User: How does an antibody grip a site that mixes greasy helix surfaces, histidines and charged side chains with a loop offering backbone hydrogen bonds? The target is a putative ArsR-family transcriptional regulator from Rothia, possibly a single domain, and the binder is an antibody Fv.

Target sequence: MENGSAHKDWEHEFGASVAIFSALAHPLRLAIAHHLVERPHSVSELHSCLGISQPLASHHLRILREAHVVEGSSRAGPPYTA

Starting Fv: VH: EVKLHQSGAELVNPGASVKISCKAPGYTFGDYLTEWVKQRPGHGLEWIGEIDPDNGKTNYNEKFKDKATFTADTSSNTAYMQLSSLTSDDSAVYYCAKLAVPYWGQGTTVTVSS VL: DIELTQSPSSMYASLGERVTITCKASQDIYGVLNWFQQKPGKSPKTLIYHTFLLADGVPSRFSGSGSGQDYSLIISSLEFEDMGIYYCLQSRPGRKTFGGGTKLELK

Model: It has to cover nonpolar surface while finding partners for the polar groups it buries. All structures and binding effects here come from calculation, not from experiment. With each chain numbered sequentially, heavy-chain CDR-H1 starts against target Gly51 to Ser53, while the light-chain loops meet the helices carrying target His35 and Cys49. Each mutant is compared with the reference, the best design so far.

User: What happens with heavy-chain p.Gly30His plus light-chain p.Tyr49Glu and p.Pro93Gln?

Model: The mutant underperforms in silico. It has no reliable pose, so its contacts are unknown. In the reference, light-chain Pro93 in CDR-L3 rests on target Glu45 and Cys49, while the other two positions contribute little direct contact. Losing that rigid ring may matter, but the swaps cannot be separated.

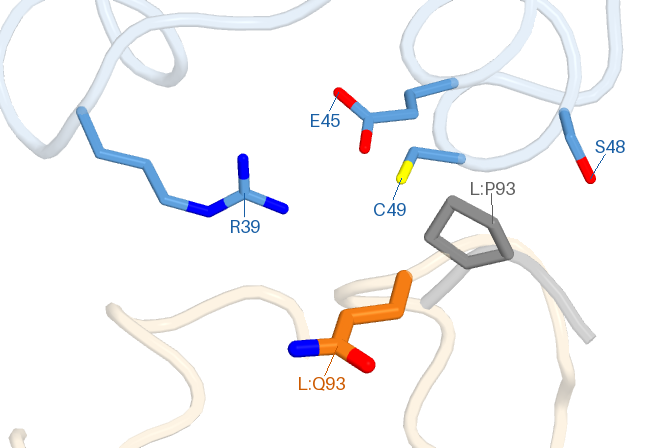
Light-chain p.Pro93Gln near target Glu45, Ser48 and Cys49, with the old side chain gray, the new one orange and target residues blue. These views use one predicted model apiece and draw its polar contacts as dashes; the discussion ignores those that don't recur across predictions.

User: And heavy-chain p.Leu33Phe and p.Asp52Tyr with light-chain p.Leu53Ala?

Model: Predicted binding is weaker, with no dependable placement. Originally heavy-chain Leu33 covers target Gly51 and Ile52, heavy-chain Asp52 meets target Ser53, and light-chain Leu53 touches target Leu30 and Ala31. Two aromatic rings might crowd the loop, while alanine offers the helix less hydrophobic surface.

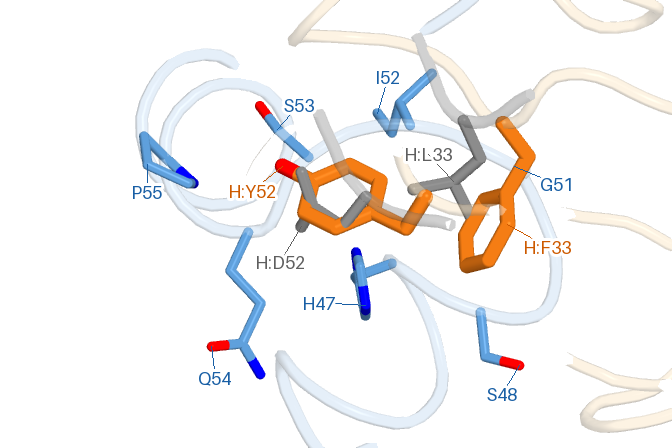
Heavy-chain p.Leu33Phe and p.Asp52Tyr around target Gly51, Ile52 and Ser53.

User: What about light-chain p.Gly31Arg and p.Pro93Arg?

Model: The pair is predicted to be deleterious. Light-chain Gly31 has no stable contact to lose, but Pro93 does. Arginine could in principle pair with target Glu45, yet no trustworthy pose emerges to support that.

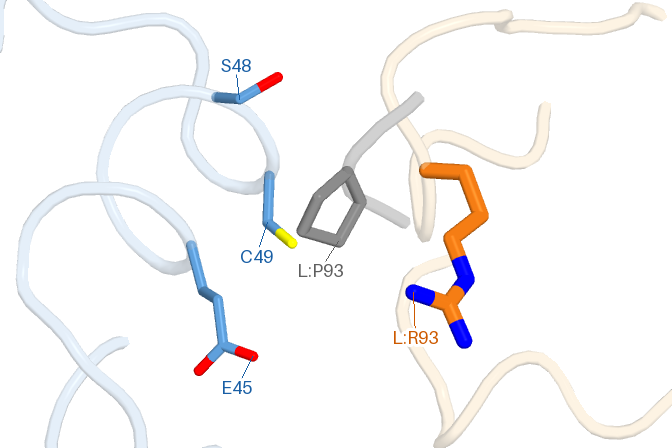
Light-chain p.Pro93Arg beside target Glu45, Ser48 and Cys49.

User: How do light-chain p.Gly31Pro and p.Val32Tyr fare in CDR-L1?

Model: This mutant is much less likely to bind, by the model, and its position is uncertain. Light-chain Val32 sits against target Cys49, where tyrosine may be too bulky. Proline also restricts a backbone that glycine leaves flexible.

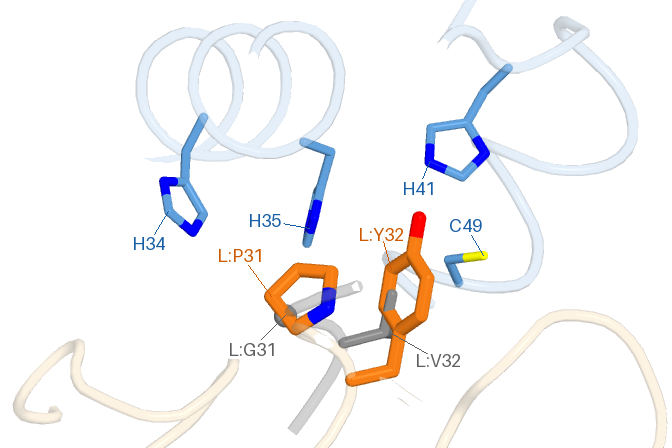
Light-chain p.Val32Tyr and p.Gly31Pro near target His34, His35 and Cys49.

User: Take heavy-chain p.Tyr32Leu with light-chain p.Phe52Ser and p.Leu53Thr.

Model: It is predicted to bind more weakly. The swaps remove a heavy-chain ring lying on target Ile52, a CDR-L2 ring on target His34, and a leucine on target Leu30 and Ala31. With no settled pose, reduced nonpolar coverage is only a plausible cause.

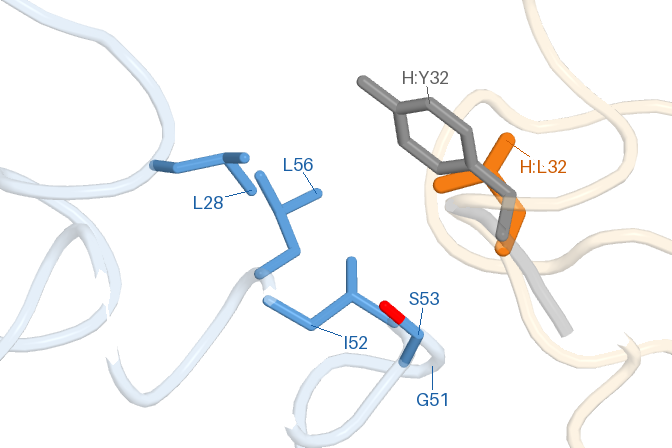
Heavy-chain p.Tyr32Leu near target Leu28, Ile52 and Leu56.

User: What of heavy-chain p.Asp31Phe and p.Tyr32Thr with light-chain p.Gly31Ser?

Model: The combination underperforms in silico and cannot be placed with confidence. In the reference, heavy-chain Asp31 hydrogen-bonds to target Ser53, backbone to backbone, and touches target Leu56. Moving the aromatic bulk one position along may disturb this fit. The light-chain serine's own effect stays unknown.

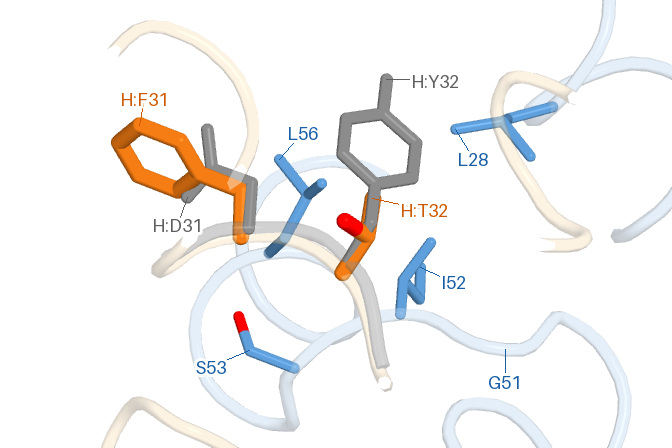
Heavy-chain p.Asp31Phe and p.Tyr32Thr beside target Ile52, Ser53 and Leu56.

User: And heavy-chain p.Gly30Thr with light-chain p.Tyr30Met?

Model: Predicted binding is stronger, and both swaps enter the reference. Heavy-chain Thr30 only grazes target Ser53, as glycine does. Light-chain Met30 keeps the backbone hydrogen bond to target His35 but gives up tyrosine's contacts with target Arg39 and His41. Heavy-chain Asp54 now reaches target Ser53, and light-chain Pro93 trades target Glu45 for Ser48. These shifts suggest slight reseating, without clearly explaining the gain.

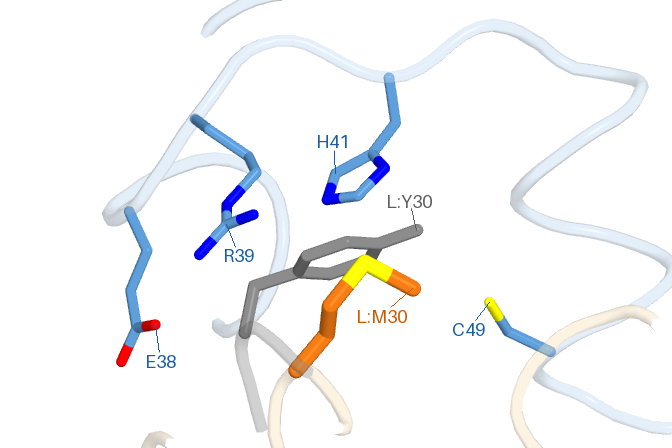
Light-chain p.Tyr30Met near target Glu38, Arg39 and His41.

User: What do heavy-chain p.Tyr32His and light-chain p.Asp28Gln do?

Model: They make the Fv less likely to bind, by the model. Heavy-chain Tyr32 covers target Ile52 and Leu56 in this reference, whereas the smaller, more polar histidine merely brushes the loop. Light-chain position 28 makes no lasting contact either way, though nearby Met30 loses its bond to target His35.

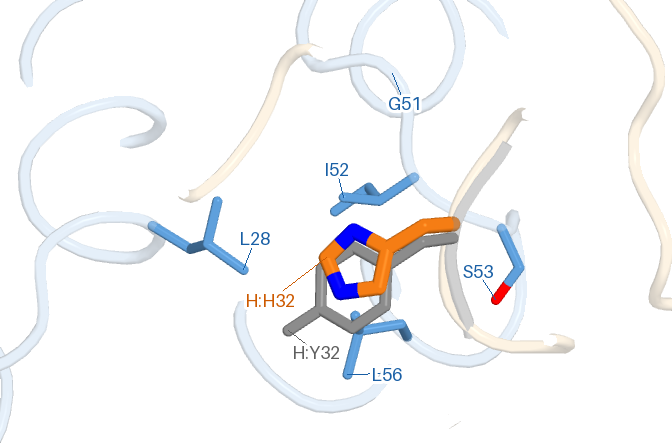
Heavy-chain p.Tyr32His beside target Gly51, Ile52, Ser53 and Leu56.

User: Consider heavy-chain p.Tyr32Phe with light-chain p.Leu53Ser.

Model: Predicted binding is far weaker. Phenylalanine keeps target Ile52 but loses Leu56. Serine abandons all of leucine's contacts with target Pro27, Leu30 and Ala31, a nonpolar patch poorly suited to a small hydroxyl side chain. Light-chain His50 also loses a hydrogen bond to target His35. Either swap could contribute.

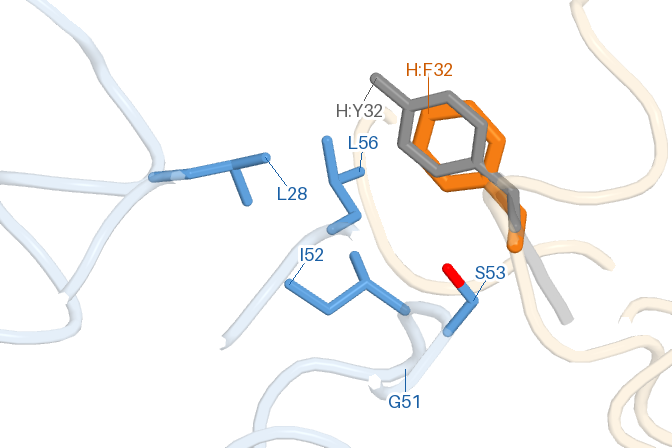
Heavy-chain p.Tyr32Phe near target Ile52 and Leu56.

User: How about light-chain p.Asp28Ser and p.Phe52Ile?

Model: The mutant underperforms in silico. Isoleucine still touches target His34, and light-chain position 28 remains uninvolved. Heavy-chain Asp54 slips off target Ser53, but other contacts appear, leaving no clear explanation. A flat ring may suit histidine better than a branched chain does.

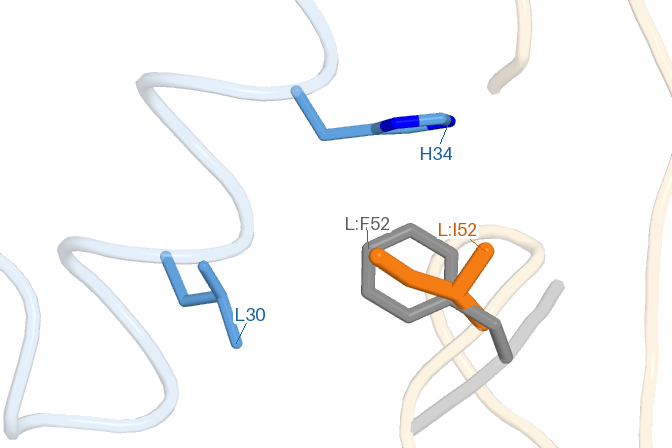
Light-chain p.Phe52Ile beside target Leu30 and His34.

User: What follows from heavy-chain p.Leu33Gly and p.Asp52Thr?

Model: The Fv is predicted to bind more weakly. Glycine loses leucine's packing on target Gly51 and Ile52, along with the backbone hydrogen bond to Gly51. Since glycine could chemically make that bond, a side chain probably helps hold the backbone in position. Threonine loses only aspartate's faint contacts with target His47 and Ser53.

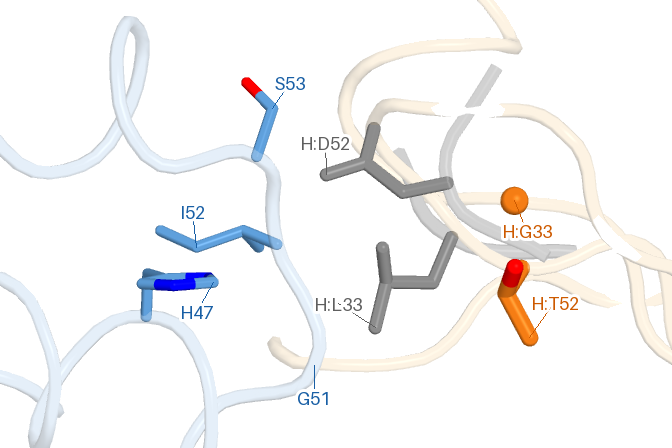
Heavy-chain p.Leu33Gly and p.Asp52Thr around target His47, Gly51, Ile52 and Ser53.

User: And heavy-chain p.Tyr32Arg with light-chain p.Tyr49Leu and p.Phe52Leu?

Model: These are predicted to be strongly deleterious. Arginine only skims target Ile52 and Leu56, which offer its charge no partner. Light-chain Leu49, in the framework, loses tyrosine's contact with target Pro27, and light-chain Leu52 hardly reaches target His34. Three aromatic contacts fade together, so none alone takes the blame.

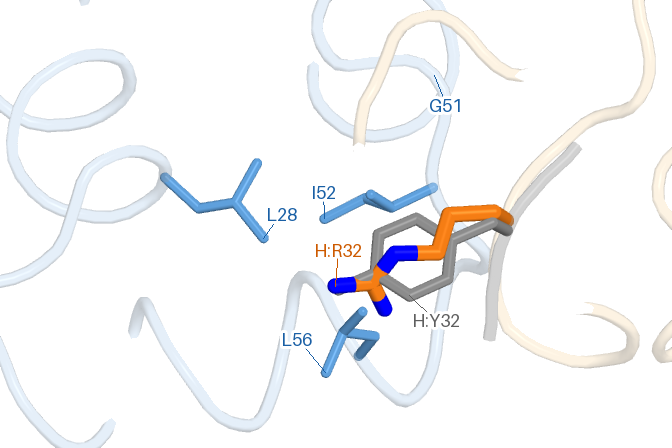
Heavy-chain p.Tyr32Arg among target Leu28, Gly51, Ile52 and Leu56.

User: What about light-chain p.Gly31Ser, p.Val32Ser and p.Ser91Thr?

Model: This mutant outperforms the reference in silico and replaces it, carrying all three swaps forward. Light-chain Ser31 hydrogen-bonds to target Glu38, where glycine only grazes target His35. Light-chain Ser32 preserves the contact with target Cys49, and Thr91 in CDR-L3 turns a faint touch into a hydrogen bond to that cysteine's backbone. Light-chain His50 moves its bond from target His35 to His34, and Met30 gains target Arg39 and His41.

Small hydroxyl side chains seem to satisfy polar groups here without crowding. The credit is shared, especially as the same Ser31 also appears in an earlier, weaker-predicted mutant.

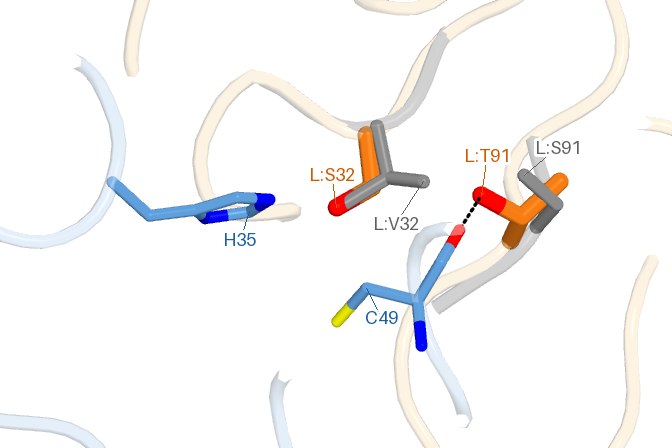
Light-chain p.Val32Ser and p.Ser91Thr near target His35 and Cys49.

User: How does heavy-chain p.Asp31Val with light-chain p.Pro93Gln compare?

Model: It is predicted to bind much more weakly. Valine retains the backbone bond to target Ser53 and the contact with target Leu56. Glutamine keeps target Glu45 but loses proline's hold on Ser48 and Cys49. New hydrogen bonds to target Ser48 from elsewhere do not compensate. Proline's compact ring may be important, though losing aspartate's charge could matter too.

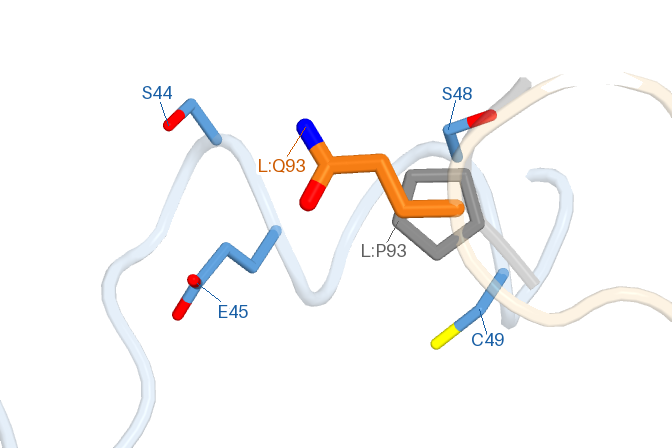
Light-chain p.Pro93Gln beside target Glu45, Ser48 and Cys49.

User: Take heavy-chain p.Leu33Arg and p.Ala100Trp with light-chain p.Ser31Arg.

Model: The mutant underperforms badly in silico, despite many new contacts. Heavy-chain Arg33 keeps the backbone bond to target Gly51 and adds a hydrogen bond to His47, but loses Ile52. In CDR-H3, tryptophan covers target Pro27, Leu28, Ala31, Leu50 and Ile52, where alanine makes little contact. Light-chain Arg31 replaces serine's hydrogen bond to target Glu38 with a salt bridge and also bonds to His34.

Meanwhile CDR-L2 loses target Leu30 and Pro27. The added bulk may displace existing packing, and stripping water from two arginines may be costly, but the contacts alone do not explain so large a drop.

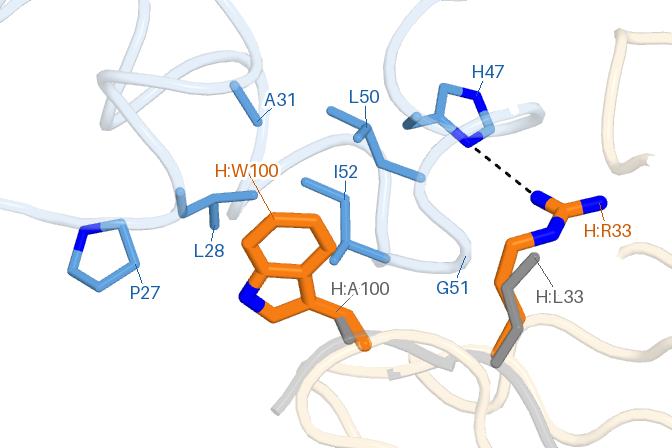
Heavy-chain p.Leu33Arg and p.Ala100Trp among target Pro27, Leu28, His47, Leu50 and Ile52.

User: And heavy-chain p.Asp54Ser with light-chain p.Met30Tyr and p.Arg95Pro?

Model: The set is predicted to be neutral, so the reference stays. Serine touches target Pro55 as aspartate does. Tyrosine keeps the bond to target His35 and the contact with Arg39, losing His41. Light-chain position 95 has no consistent contact with either side chain. Extra hydrogen bonds to target Ser48, Ser53 and Gln54 bring no net gain.

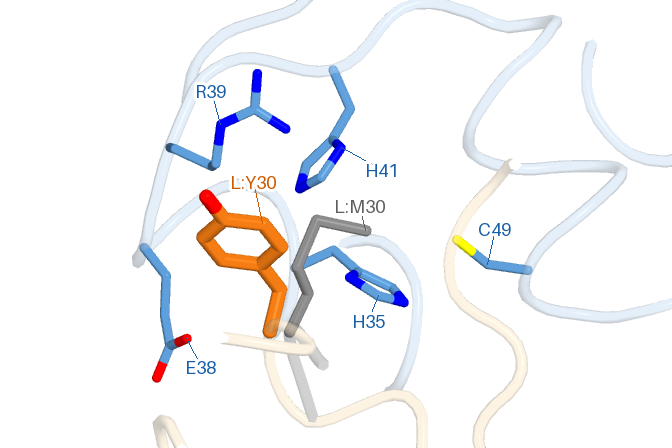
Light-chain p.Met30Tyr near target His35, Arg39 and His41.

User: What about just heavy-chain p.Asp54Ser and light-chain p.Met30Tyr?

Model: Predicted binding is essentially unchanged, and neither swap is kept. Both side chains make the same contacts as in the previous mutant, and the comparison suggests that light-chain p.Arg95Pro matters little. Light-chain position 30 appears to accept either residue, perhaps because both preserve the bond to target His35.

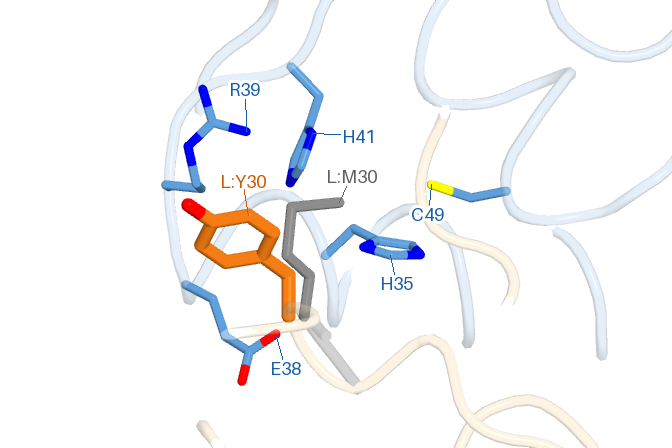
Light-chain p.Met30Tyr beside target His35, Glu38, Arg39 and His41.

User: How do heavy-chain p.Tyr32Val and light-chain p.Phe52Val and p.Leu53Ser fare?

Model: By the model, this mutant is far less likely to bind. Heavy-chain Val32 loses target Leu56 and scarcely reaches Ile52. The shortened CDR-L2 side chains let go of target Pro27, Leu30 and His34, and light-chain Met30 loses its bond to target His35. Shrinking both hydrophobic patches probably leaves too little to seat the Fv.

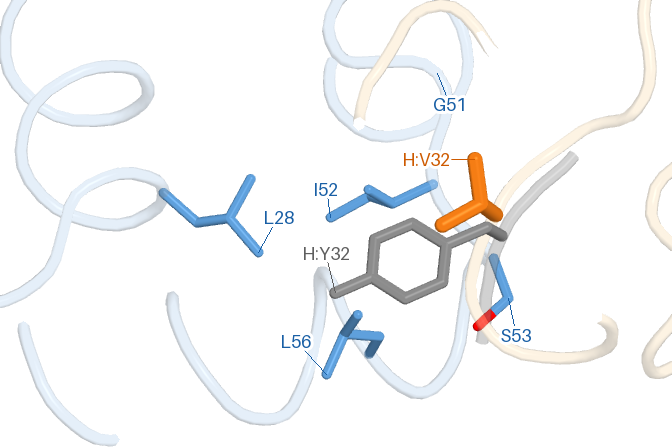
Heavy-chain p.Tyr32Val near target Gly51, Ile52, Ser53 and Leu56.

User: Which design comes out best overall?

Model: The one with heavy-chain p.Gly30Thr and light-chain p.Tyr30Met, p.Gly31Ser, p.Val32Ser and p.Ser91Thr. Its predicted binding is far stronger than the starting design's, although the modelled interface is only moderately confident.

Final Fv: VH: EVKLHQSGAELVNPGASVKISCKAPGYTFTDYLTEWVKQRPGHGLEWIGEIDPDNGKTNYNEKFKDKATFTADTSSNTAYMQLSSLTSDDSAVYYCAKLAVPYWGQGTTVTVSS VL: DIELTQSPSSMYASLGERVTITCKASQDIMSSLNWFQQKPGKSPKTLIYHTFLLADGVPSRFSGSGSGQDYSLIISSLEFEDMGIYYCLQTRPGRKTFGGGTKLELK

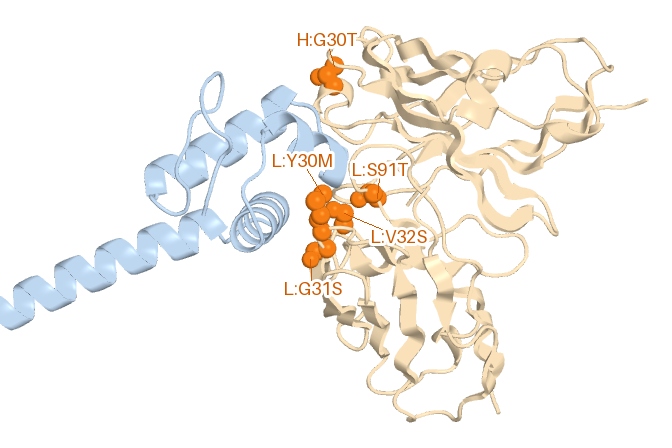
The whole final complex, with the target pale blue, the binder pale orange and side chains that differ from the start as orange spheres.

User: So what does this target want from a binder?

Model: The predictions favor backbone pairing from heavy-chain Asp31 and Leu33 to target Ser53 and Gly51, with heavy-chain Tyr32 and Leu33 covering the adjacent nonpolar surface. On the light chain, they favor aromatic Phe52 and hydrophobic Leu53 against the target helix from Pro27 to His34, His50 as a hydrogen-bond partner, and compact Pro93 against target Glu45, Ser48 and Cys49. Small hydroxyl residues at light-chain 31, 32 and 91 suit target Glu38 and Cys49, while light-chain 30 tolerates methionine or tyrosine.

They disfavor trimming the hydrophobic anchors, replacing that proline, or packing arginines and large rings into the small positions, even when contacts multiply. Every mutant combines swaps, so these preferences for individual positions remain inferences.